# A nanobody against a Flavobacteriaceae arsenate reductase

The starting design was a 121-residue nanobody set against helices and loops of arsenate reductase (glutaredoxin) from unclassified Flavobacteriaceae. All complexes here were modelled, and their binding outcomes were predicted, not measured.

Target: MEFTIYHNPRCRKSREALEYLEEKGTEYRKVKYLEDLFDKETLGNVLKKIKLNPSEIVRKNETFWKKEYASRFLTEDQILEILVKHPRLIERPIITRSDKGVLARPLENLIDFLK

Starting design: QVQLQESGGGLVQPGGSLRLSCAASGRTFGNYDASWFRQAPGKEREFVAVAYWSGGTTFYADSVQGRFTVSRDDAKNTVYLQMNSLKPEDTAVYYCAIRVILGLFKSKGYWGQGTQVTVSS

This is the structural model for those sequences.
């Protein structure tokens, strides 16, 4: 089965992960999730594959997150909806294959996933 | 489940300092975020500070930025709020809150009972 990388080309860590896949000759599909948007179902499925909750993949240092949401005690479902509405808040890159995946932060997570 | 116990509140003069503590007990603590909120009489509860799990990321309400510091001692399961340069408008009941991951797509927030901070001459 082919790998999928959820990619942001403006993100150094996302570019590093993509370069690693290419270096290893890994067949992959690239999804630019800021253009090819998630919905609640598709993001939820990705999170199940990487076994992380919505609260664990928020880019919490983003000014927008801090101003709008850090003051609230949100449920996981509410955070999932926020991430769908504001995909810039999704931590990246994410790499999946079949029903498994990783958040490649650090890159070693991807290295281990390919082994 | 998780039980939270705040301490360190009291009466202090303007310009003074206090350190609040929030001891968490009940279960082994994996990943959790810890926050401080406060509520003055007749006002809605407001955010004060958060110490996110990994990475040491913190965030503060504008009204306390530069005066308050949130920190954590994971070995003691304790979260702290160092409050310096206290002002009368900081008078409130201060609440500790944590979010604990319970499983996939499941987390739960816990609140302490609160500790009174009074800043008055």
């Amino acid at each position: 089965m082919e790998f999928t990388i959820y990619h942001n080309p403006r993100c150094r860590k996302s570019r590093e992960a993509l370069e690693y896949l290419e270096e290893k000759g890994t067949e992959y599909r690239k999804v630019k999730y800021l253009e090819d948007l998630f919905d609640k179902e598709t993001l939820g499925n990705v999170l199940k594959k990487i076994k992380l909750n919505p609260s664990e993949i928020v880019r919490k240092n983003e000014t927008f997150w801090k101003k709008e949401y850090a003051s609230r005690f949100l449920t996981e479902d509410q955070i999932l909806e926020i991430l769908v509405k504001h995909p810039r808040l999704i931590e990246r890159p994410i790499i999946t294959r079949s029903d498994k995946g990783v958040l490649a932060r650090p890159l070693e997570n991807l290295i281990d996933f390919l082994k | 489940q998780v039980q939270l116990q705040e301490s360190g509140g009291g009466l202090v003069q303007p310009g003074g300092s206090l350190r609040l503590s929030c001891a968490a007990s009940g279960r082994t603590f994996g990943n959790y975020d810890a926050s401080w909120f406060r509520q003055a009489p007749g006002k809605e509860r407001e955010f004060v500070a958060v110490a996110y799990w990994s990475g040491g990321t913190t965030f503060y309400a504008d009204s306390v930025q530069g005066r308050f510091t949130v920190s954590r001692d994971d070995a003691k399961n304790t979260v702290y709020l160092q409050m310096n340069s206290l002002k009368p408008e900081d008078t409130a009941v201060y609440y500790c809150a944590i979010r604990v991951i319970l499983g996939l797509f499941k987390s739960k927030g816990y609140w302490g009972q609160g500790t009174q901070v009074t800043v008055s001459s």

Numbering runs sequentially along each chain, not by an antibody scheme, and residues are the binder's unless assigned to the target. In CDR3, Leu104 and Phe105 lay against the target's Gly44 to Pro54 stretch, while Ala97 and Arg99 joined framework Trp111 around target Phe73. Asp33 of CDR1, framework Phe47, and Tyr52 and Phe59 of CDR2 met the target between Lys60 and Ser71.

1. The first mutant combined Tyr52 to Gly with Arg99 to Tyr. Tyr52 had touched target Lys60 and hydrogen-bonded to target Trp65, while Arg99 had met the target's Phe73 ring and Leu74 backbone. The pair greatly weakened predicted affinity. No reliable pose emerged, and either lost hydrogen bond could have mattered.

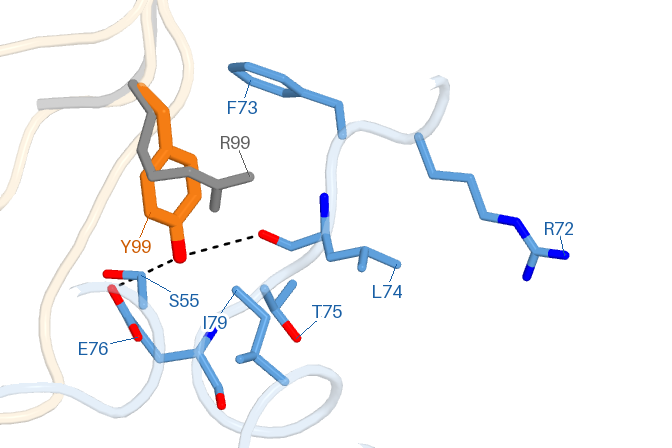
Arg99 to Tyr, with the old side chain gray, the new one orange, and target residues including Phe73 and Leu74 blue. Only one of the repeated predictions is pictured each time, with dashes for its possible hydrogen bonds; the discussion ignores those that don't recur across predictions.

2. Phe105 to Ser came with Ser107 to Phe. Phe105 had rested on target Gly44, Leu47, Lys48 and Pro54, and Ser107 had hydrogen-bonded to target Glu76. The consequence was much worse predicted binding, with no dependable placement. Stripping a ring from a largely nonpolar patch was a plausible cause, as was added bulk at 107.

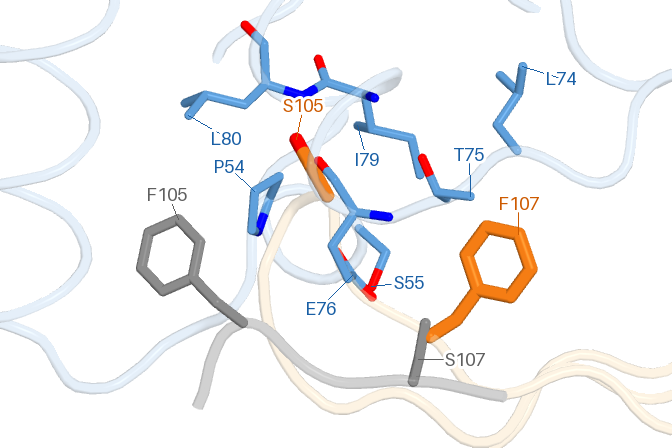
Phe105 to Ser and Ser107 to Phe, overlaid on the parent's pose near target Pro54 and Glu76.

3. Thr57 to Gln lengthened a CDR2 residue that only grazed target Asn61. When it entered the parent, predicted binding held about steady, and the change was not kept. Gln57 reached the target's Lys60 and Asn61 backbone, and Trp53 met target Glu56. Losing the Asp33 salt bridge and Ser107 hydrogen bond may have offset these gains.

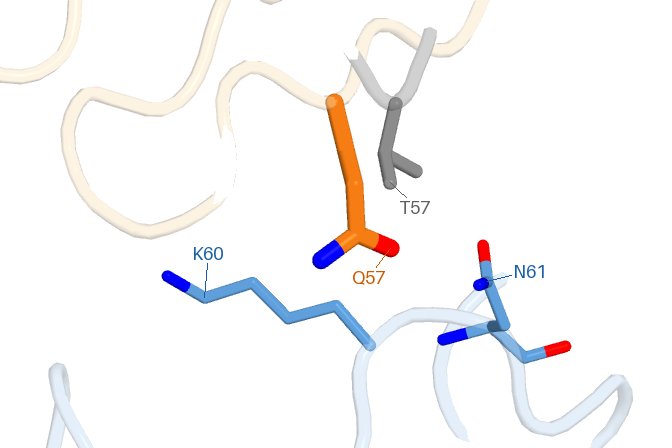
Thr57 to Gln beside target Lys60 and Asn61.

4. Tyr52 to Ser and Phe105 to Ile replaced the rings facing target Lys60 and Trp65 and the target's Leu47 patch, respectively. Together they seemed to hurt modelled binding badly. The pose was uncertain, so the damage could not be apportioned.

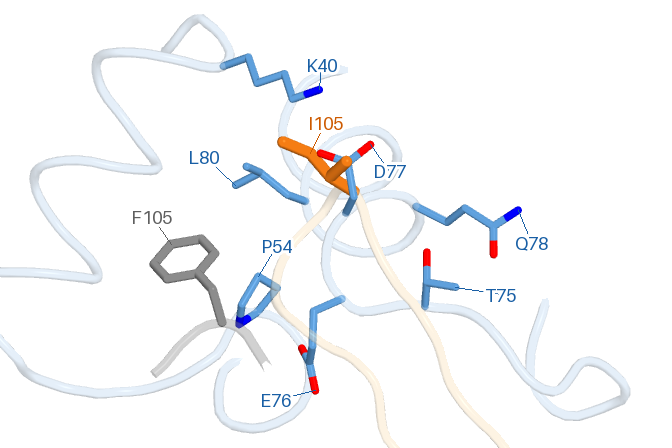
Phe105 to Ile, overlaid on the parent's pose near target Pro54, Glu76 and Leu80.

5. Ser107 to Thr added a methyl group where CDR3 hydrogen-bonded to target Glu76. This mutant was predicted to bind less strongly than the parent and could not be placed confidently. Since the hydroxyl remained, branching may have been the difficulty.

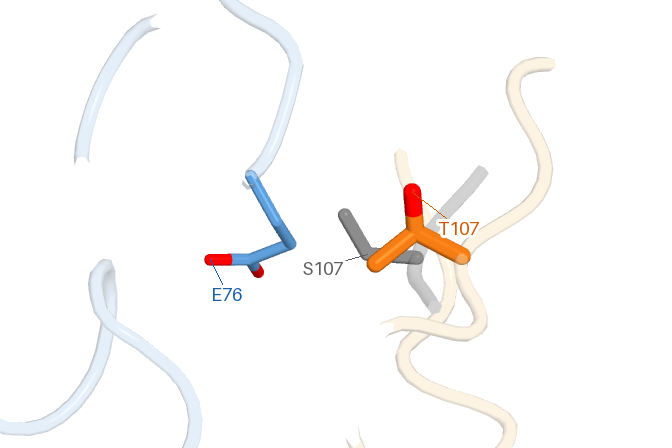
Ser107 to Thr beside target Glu76.

6. Leu104 to His altered the CDR3 residue lying on target Lys48 and Lys51. It weakened predicted affinity and left the new contacts unresolved. The lysines' hydrocarbon stems probably suited leucine better than a polar ring.

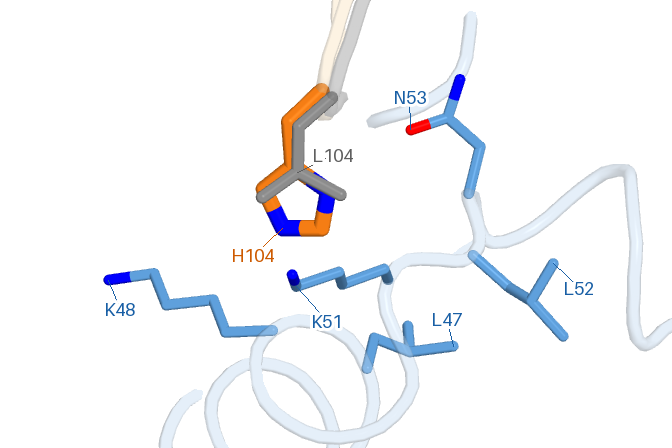
Leu104 to His near target Lys48 and Lys51.

7. Leu104 to Pro changed the same contact with the target's lysines. Computed binding worsened, with no trustworthy pose. Proline, like histidine, lacks leucine's flexible nonpolar reach, and it may also have bent the loop.

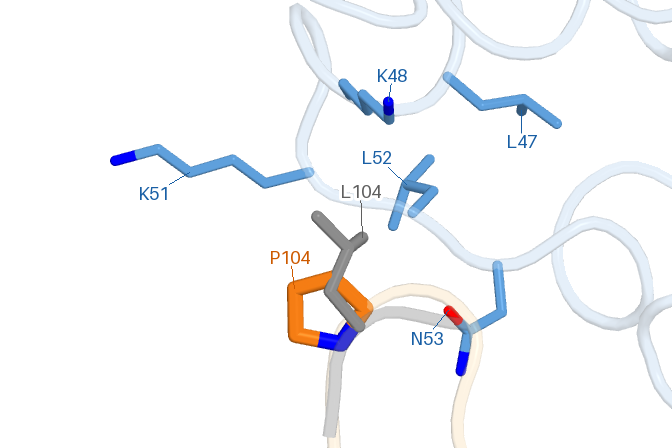
Leu104 to Pro near target Lys48, Lys51 and Asn53.

8. Asp33 to Gln was paired with Phe59 to Tyr. Asp33 had formed a salt bridge with target Lys60, and Phe59 had covered target Lys66 and Ala70. With both introduced, predicted binding stayed about level, and the parent was retained. Tyr59 added a hydrogen bond to the target's Lys66 backbone, while Gln33 gave up the bridge and Ser107 left target Glu76. Gains and losses perhaps cancelled.

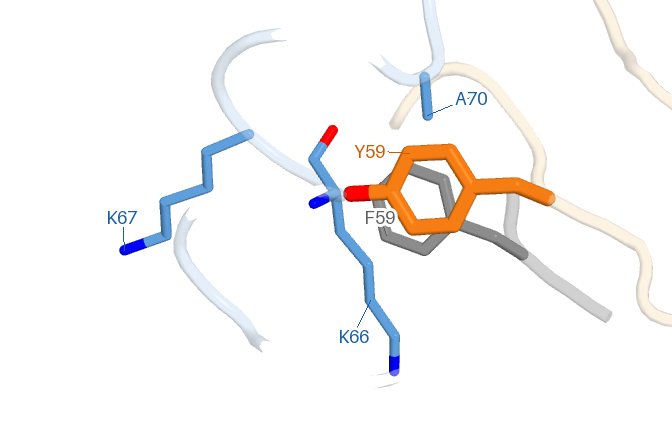
Phe59 to Tyr beside target Lys66, Lys67 and Ala70.

9. Tyr52 to Asn, made alone, shortened the side chain that met target Lys60 and Trp65. It appeared to hurt predicted binding, and no convincing pose was found. As with glycine and serine here, a small residue probably could not supply both tyrosine's packing and its distant hydroxyl.

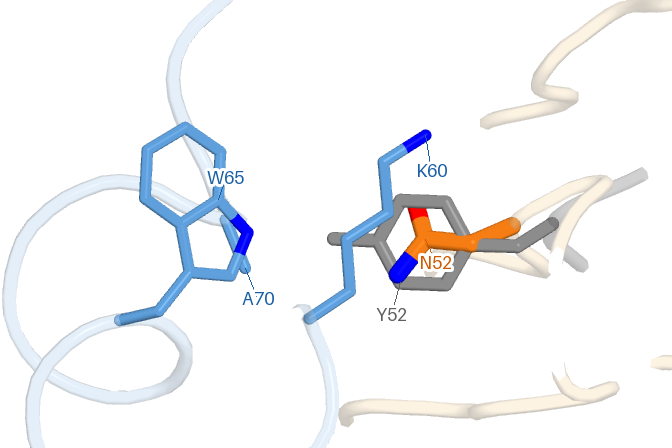
Tyr52 to Asn near target Lys60, Trp65 and Ala70.

10. Ile101 to Tyr enlarged a CDR3 residue that lightly brushed target Asn53, Ser55 and Glu76. The mutant was predicted to bind far less strongly than the parent. Its placement was unreliable, but the ring may have been too large for the space.

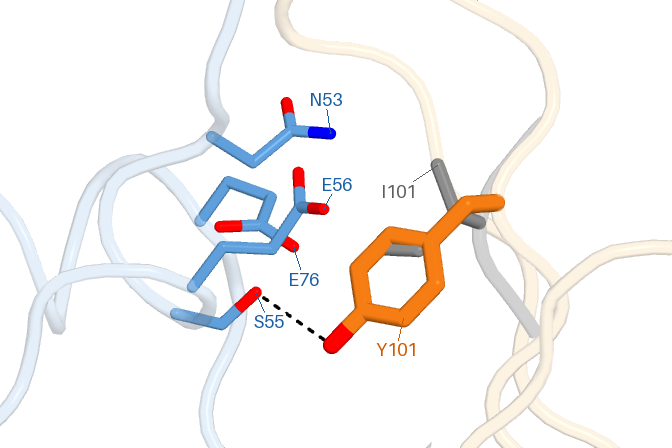
Ile101 to Tyr among target Asn53, Ser55, Glu56 and Glu76.

11. Ala34 to Ser accompanied Ile101 to Leu. Ala34, in CDR1, had no lasting target contact, and Ile101 had only glancing ones. The pair improved predicted affinity, making this mutant the parent. Leu101 settled against target Glu56, Ser34 still made no steady contact, and Ser107 lost target Glu76. Leucine's shape may have fitted better, although neither change was tested alone.

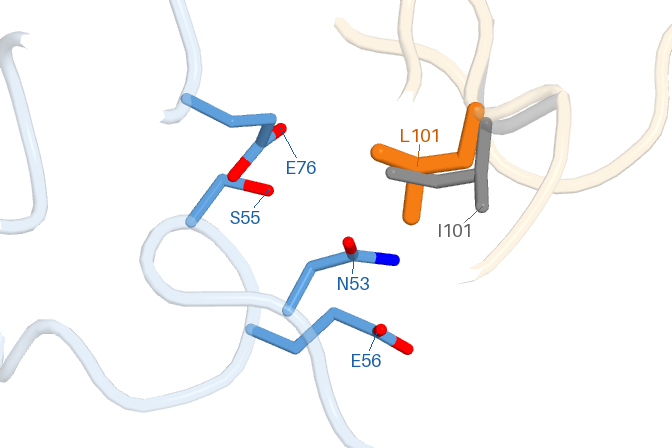
Ile101 to Leu among target Asn53, Ser55, Glu56 and Glu76.

12. Thr57 to Gln returned in the new parent, where Thr57 hydrogen-bonded to target Asn61. This time modelled binding improved, and the change was kept. Gln57 traded that bond for packing against target Lys60, which also gained contact with Phe59 and a backbone hydrogen bond with Ser54. Leu104 reached target Asn53. The value of glutamine's extra length evidently depended on the surrounding sequence.

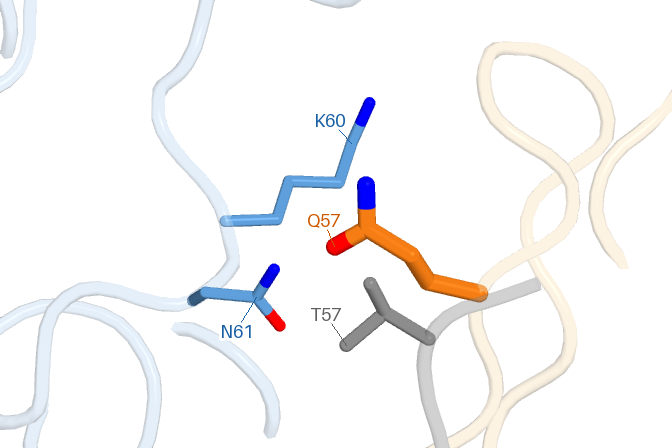
Thr57 to Gln with target Lys60 and Asn61.

13. Arg99 to His came with Leu101 to Asn. Arg99 had engaged target Phe73 and Leu74 and, by now, formed a salt bridge with target Glu76, while Leu101 had touched target Glu56. When both entered the parent, predicted binding declined steeply, leaving no credible pose. Lost charge and reach at 99, or lost nonpolar surface at 101, could have been responsible.

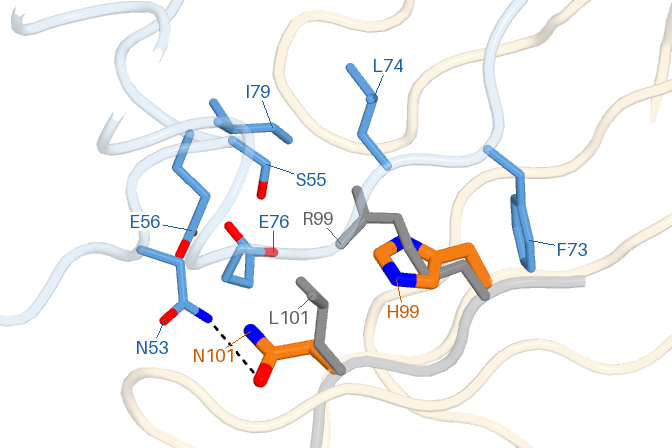
Arg99 to His and Leu101 to Asn near target Glu56, Phe73 and Glu76.

14. Phe59 to Ile and Phe105 to His replaced one ring on target Lys60 and Lys66 and another on the target's Leu47 patch. The combination seemed to hurt computed binding. Ile59 touched target Ala70 instead, and Ser54 lost its hydrogen bond. His105 kept target Gly44, Asn53 and Pro54 but lost target Leu47 and Lys48. Thinner packing at either site was a likely cause.

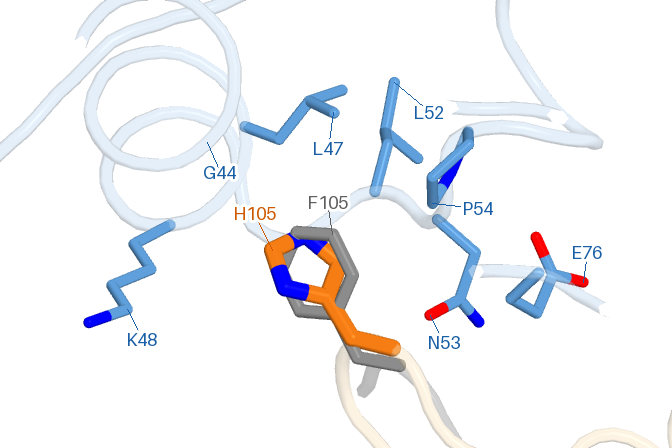
Phe105 to His near target Gly44, Leu47, Lys48 and Pro54.

15. Val50 to Thr put a hydroxyl on a CDR2 residue that skimmed target Ala70. The mutant was expected to bind much more weakly than the parent. Thr50 made the same faint contact, while Ser54 lost its bond to target Lys60 and Leu104 left target Asn53. These shifts hardly explained so large a drop.

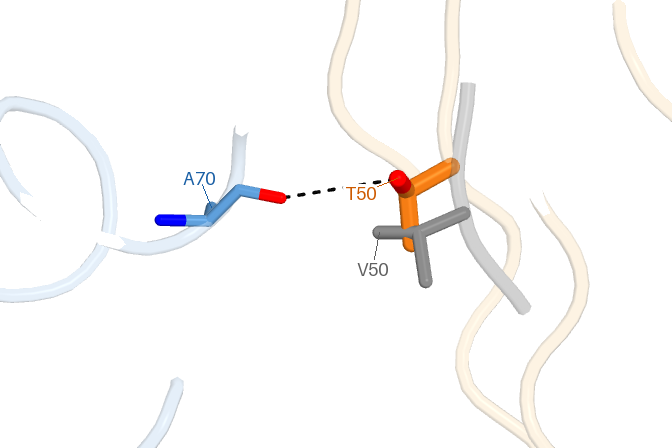
Val50 to Thr beside target Ala70.

16. Phe29 to Ser was combined with Phe59 to Tyr. Phe29, in CDR1, made no persistent target contact, and Phe59 lay on target Lys60 and Lys66. The changes improved predicted affinity, and both were carried forward. Tyr59 kept that packing, added target Ala70, and hydrogen-bonded to the target's Asn61 and Lys60 backbone. Its hydroxyl offered a plausible explanation, but an indirect effect of Ser29 could not be excluded.

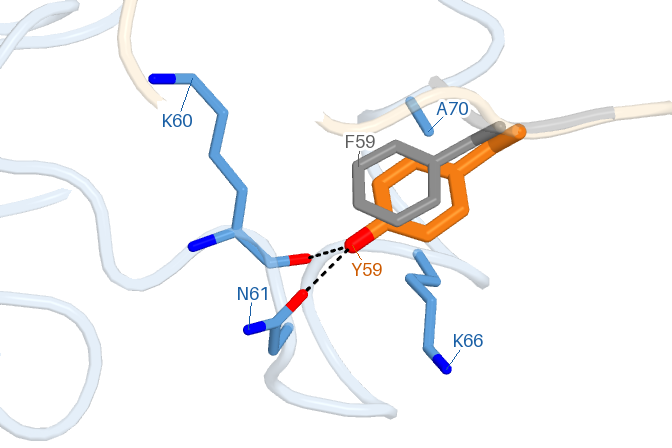
Phe59 to Tyr among target Lys60, Asn61, Lys66 and Ala70.

17. Ser54 to Ile came with Arg99 to Gln. Ser54, in CDR2, had met target Glu56 and Lys60, and Arg99 had engaged target Ser55, Phe73, Leu74 and Glu76. The result was worse predicted binding. Gln99 held target Phe73 and Leu74 but lost the other partners, including the salt bridge. Target Lys60 regained Asp33 but parted from binder positions 54, 57 and 59. Either disruption may have contributed.

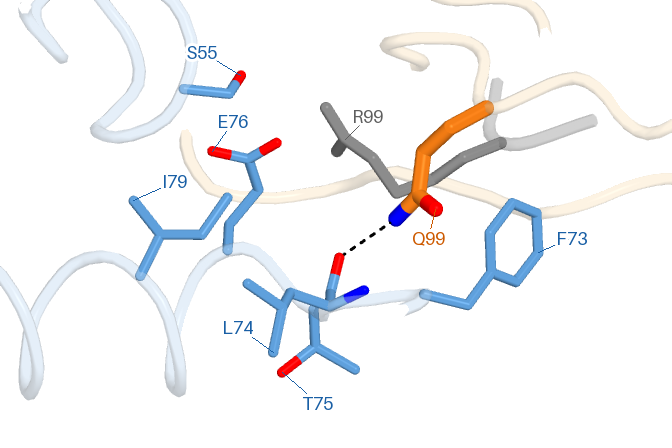
Arg99 to Gln near target Ser55, Phe73, Leu74 and Glu76.

18. Ser35 to Asn enlarged a CDR1 residue that scarcely reached target Phe73. When it was introduced, predicted binding improved, and the change was kept. Asn35 and framework Phe37 both pressed against that ring. Gln57 took over hydrogen bonding to target Asn61 from Tyr59, which also stopped packing against target Lys60. Fuller enclosure of the ring probably explained the gain.

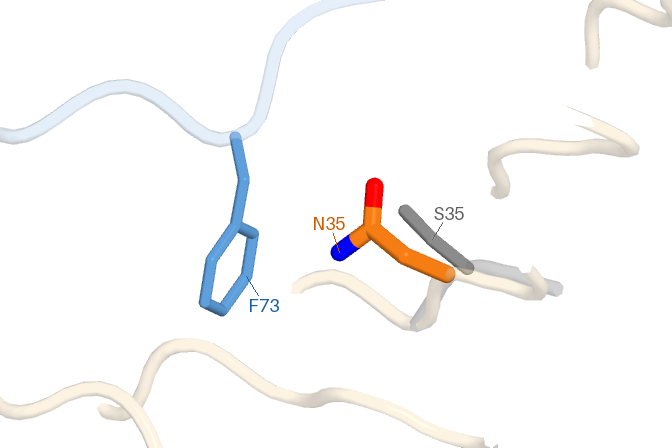
Ser35 to Asn beside target Phe73.

This last mutant was the best overall, with a confidently modelled interface and far better predicted binding than the start. It carried Phe29 to Ser, Ala34 to Ser, Ser35 to Asn, Thr57 to Gln, Phe59 to Tyr and Ile101 to Leu.

Final design: QVQLQESGGGLVQPGGSLRLSCAASGRTSGNYDSNWFRQAPGKEREFVAVAYWSGGQTYYADSVQGRFTVSRDDAKNTVYLQMNSLKPEDTAVYYCAIRVLLGLFKSKGYWGQGTQVTVSS

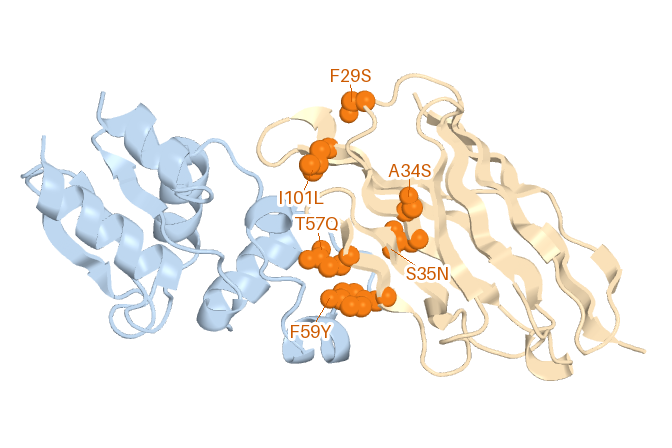
The final complex, with the target pale blue, the binder pale orange, and side chains that differ from the start as orange spheres.

The predictions favored a binder that covered three areas. Along the target's Gly44 to Pro54 stretch, they preferred nonpolar packing from Leu104 and probably Phe105, which was never changed alone. Around target Phe73, they favored enclosure by Asn35, Phe37, Ala97, Trp111 and a long, positive Arg99, also replaced only in paired changes. From target Lys60 to Ala70, they favored side chains that both pack and hydrogen-bond: Tyr52, Gln57 and Tyr59. Between these areas, a medium-sized aliphatic residue seemed to suit position 101. The choices to avoid, by these predictions, were a small residue at 52, threonine at 50 or 107, tyrosine at 101, and histidine or proline at 104.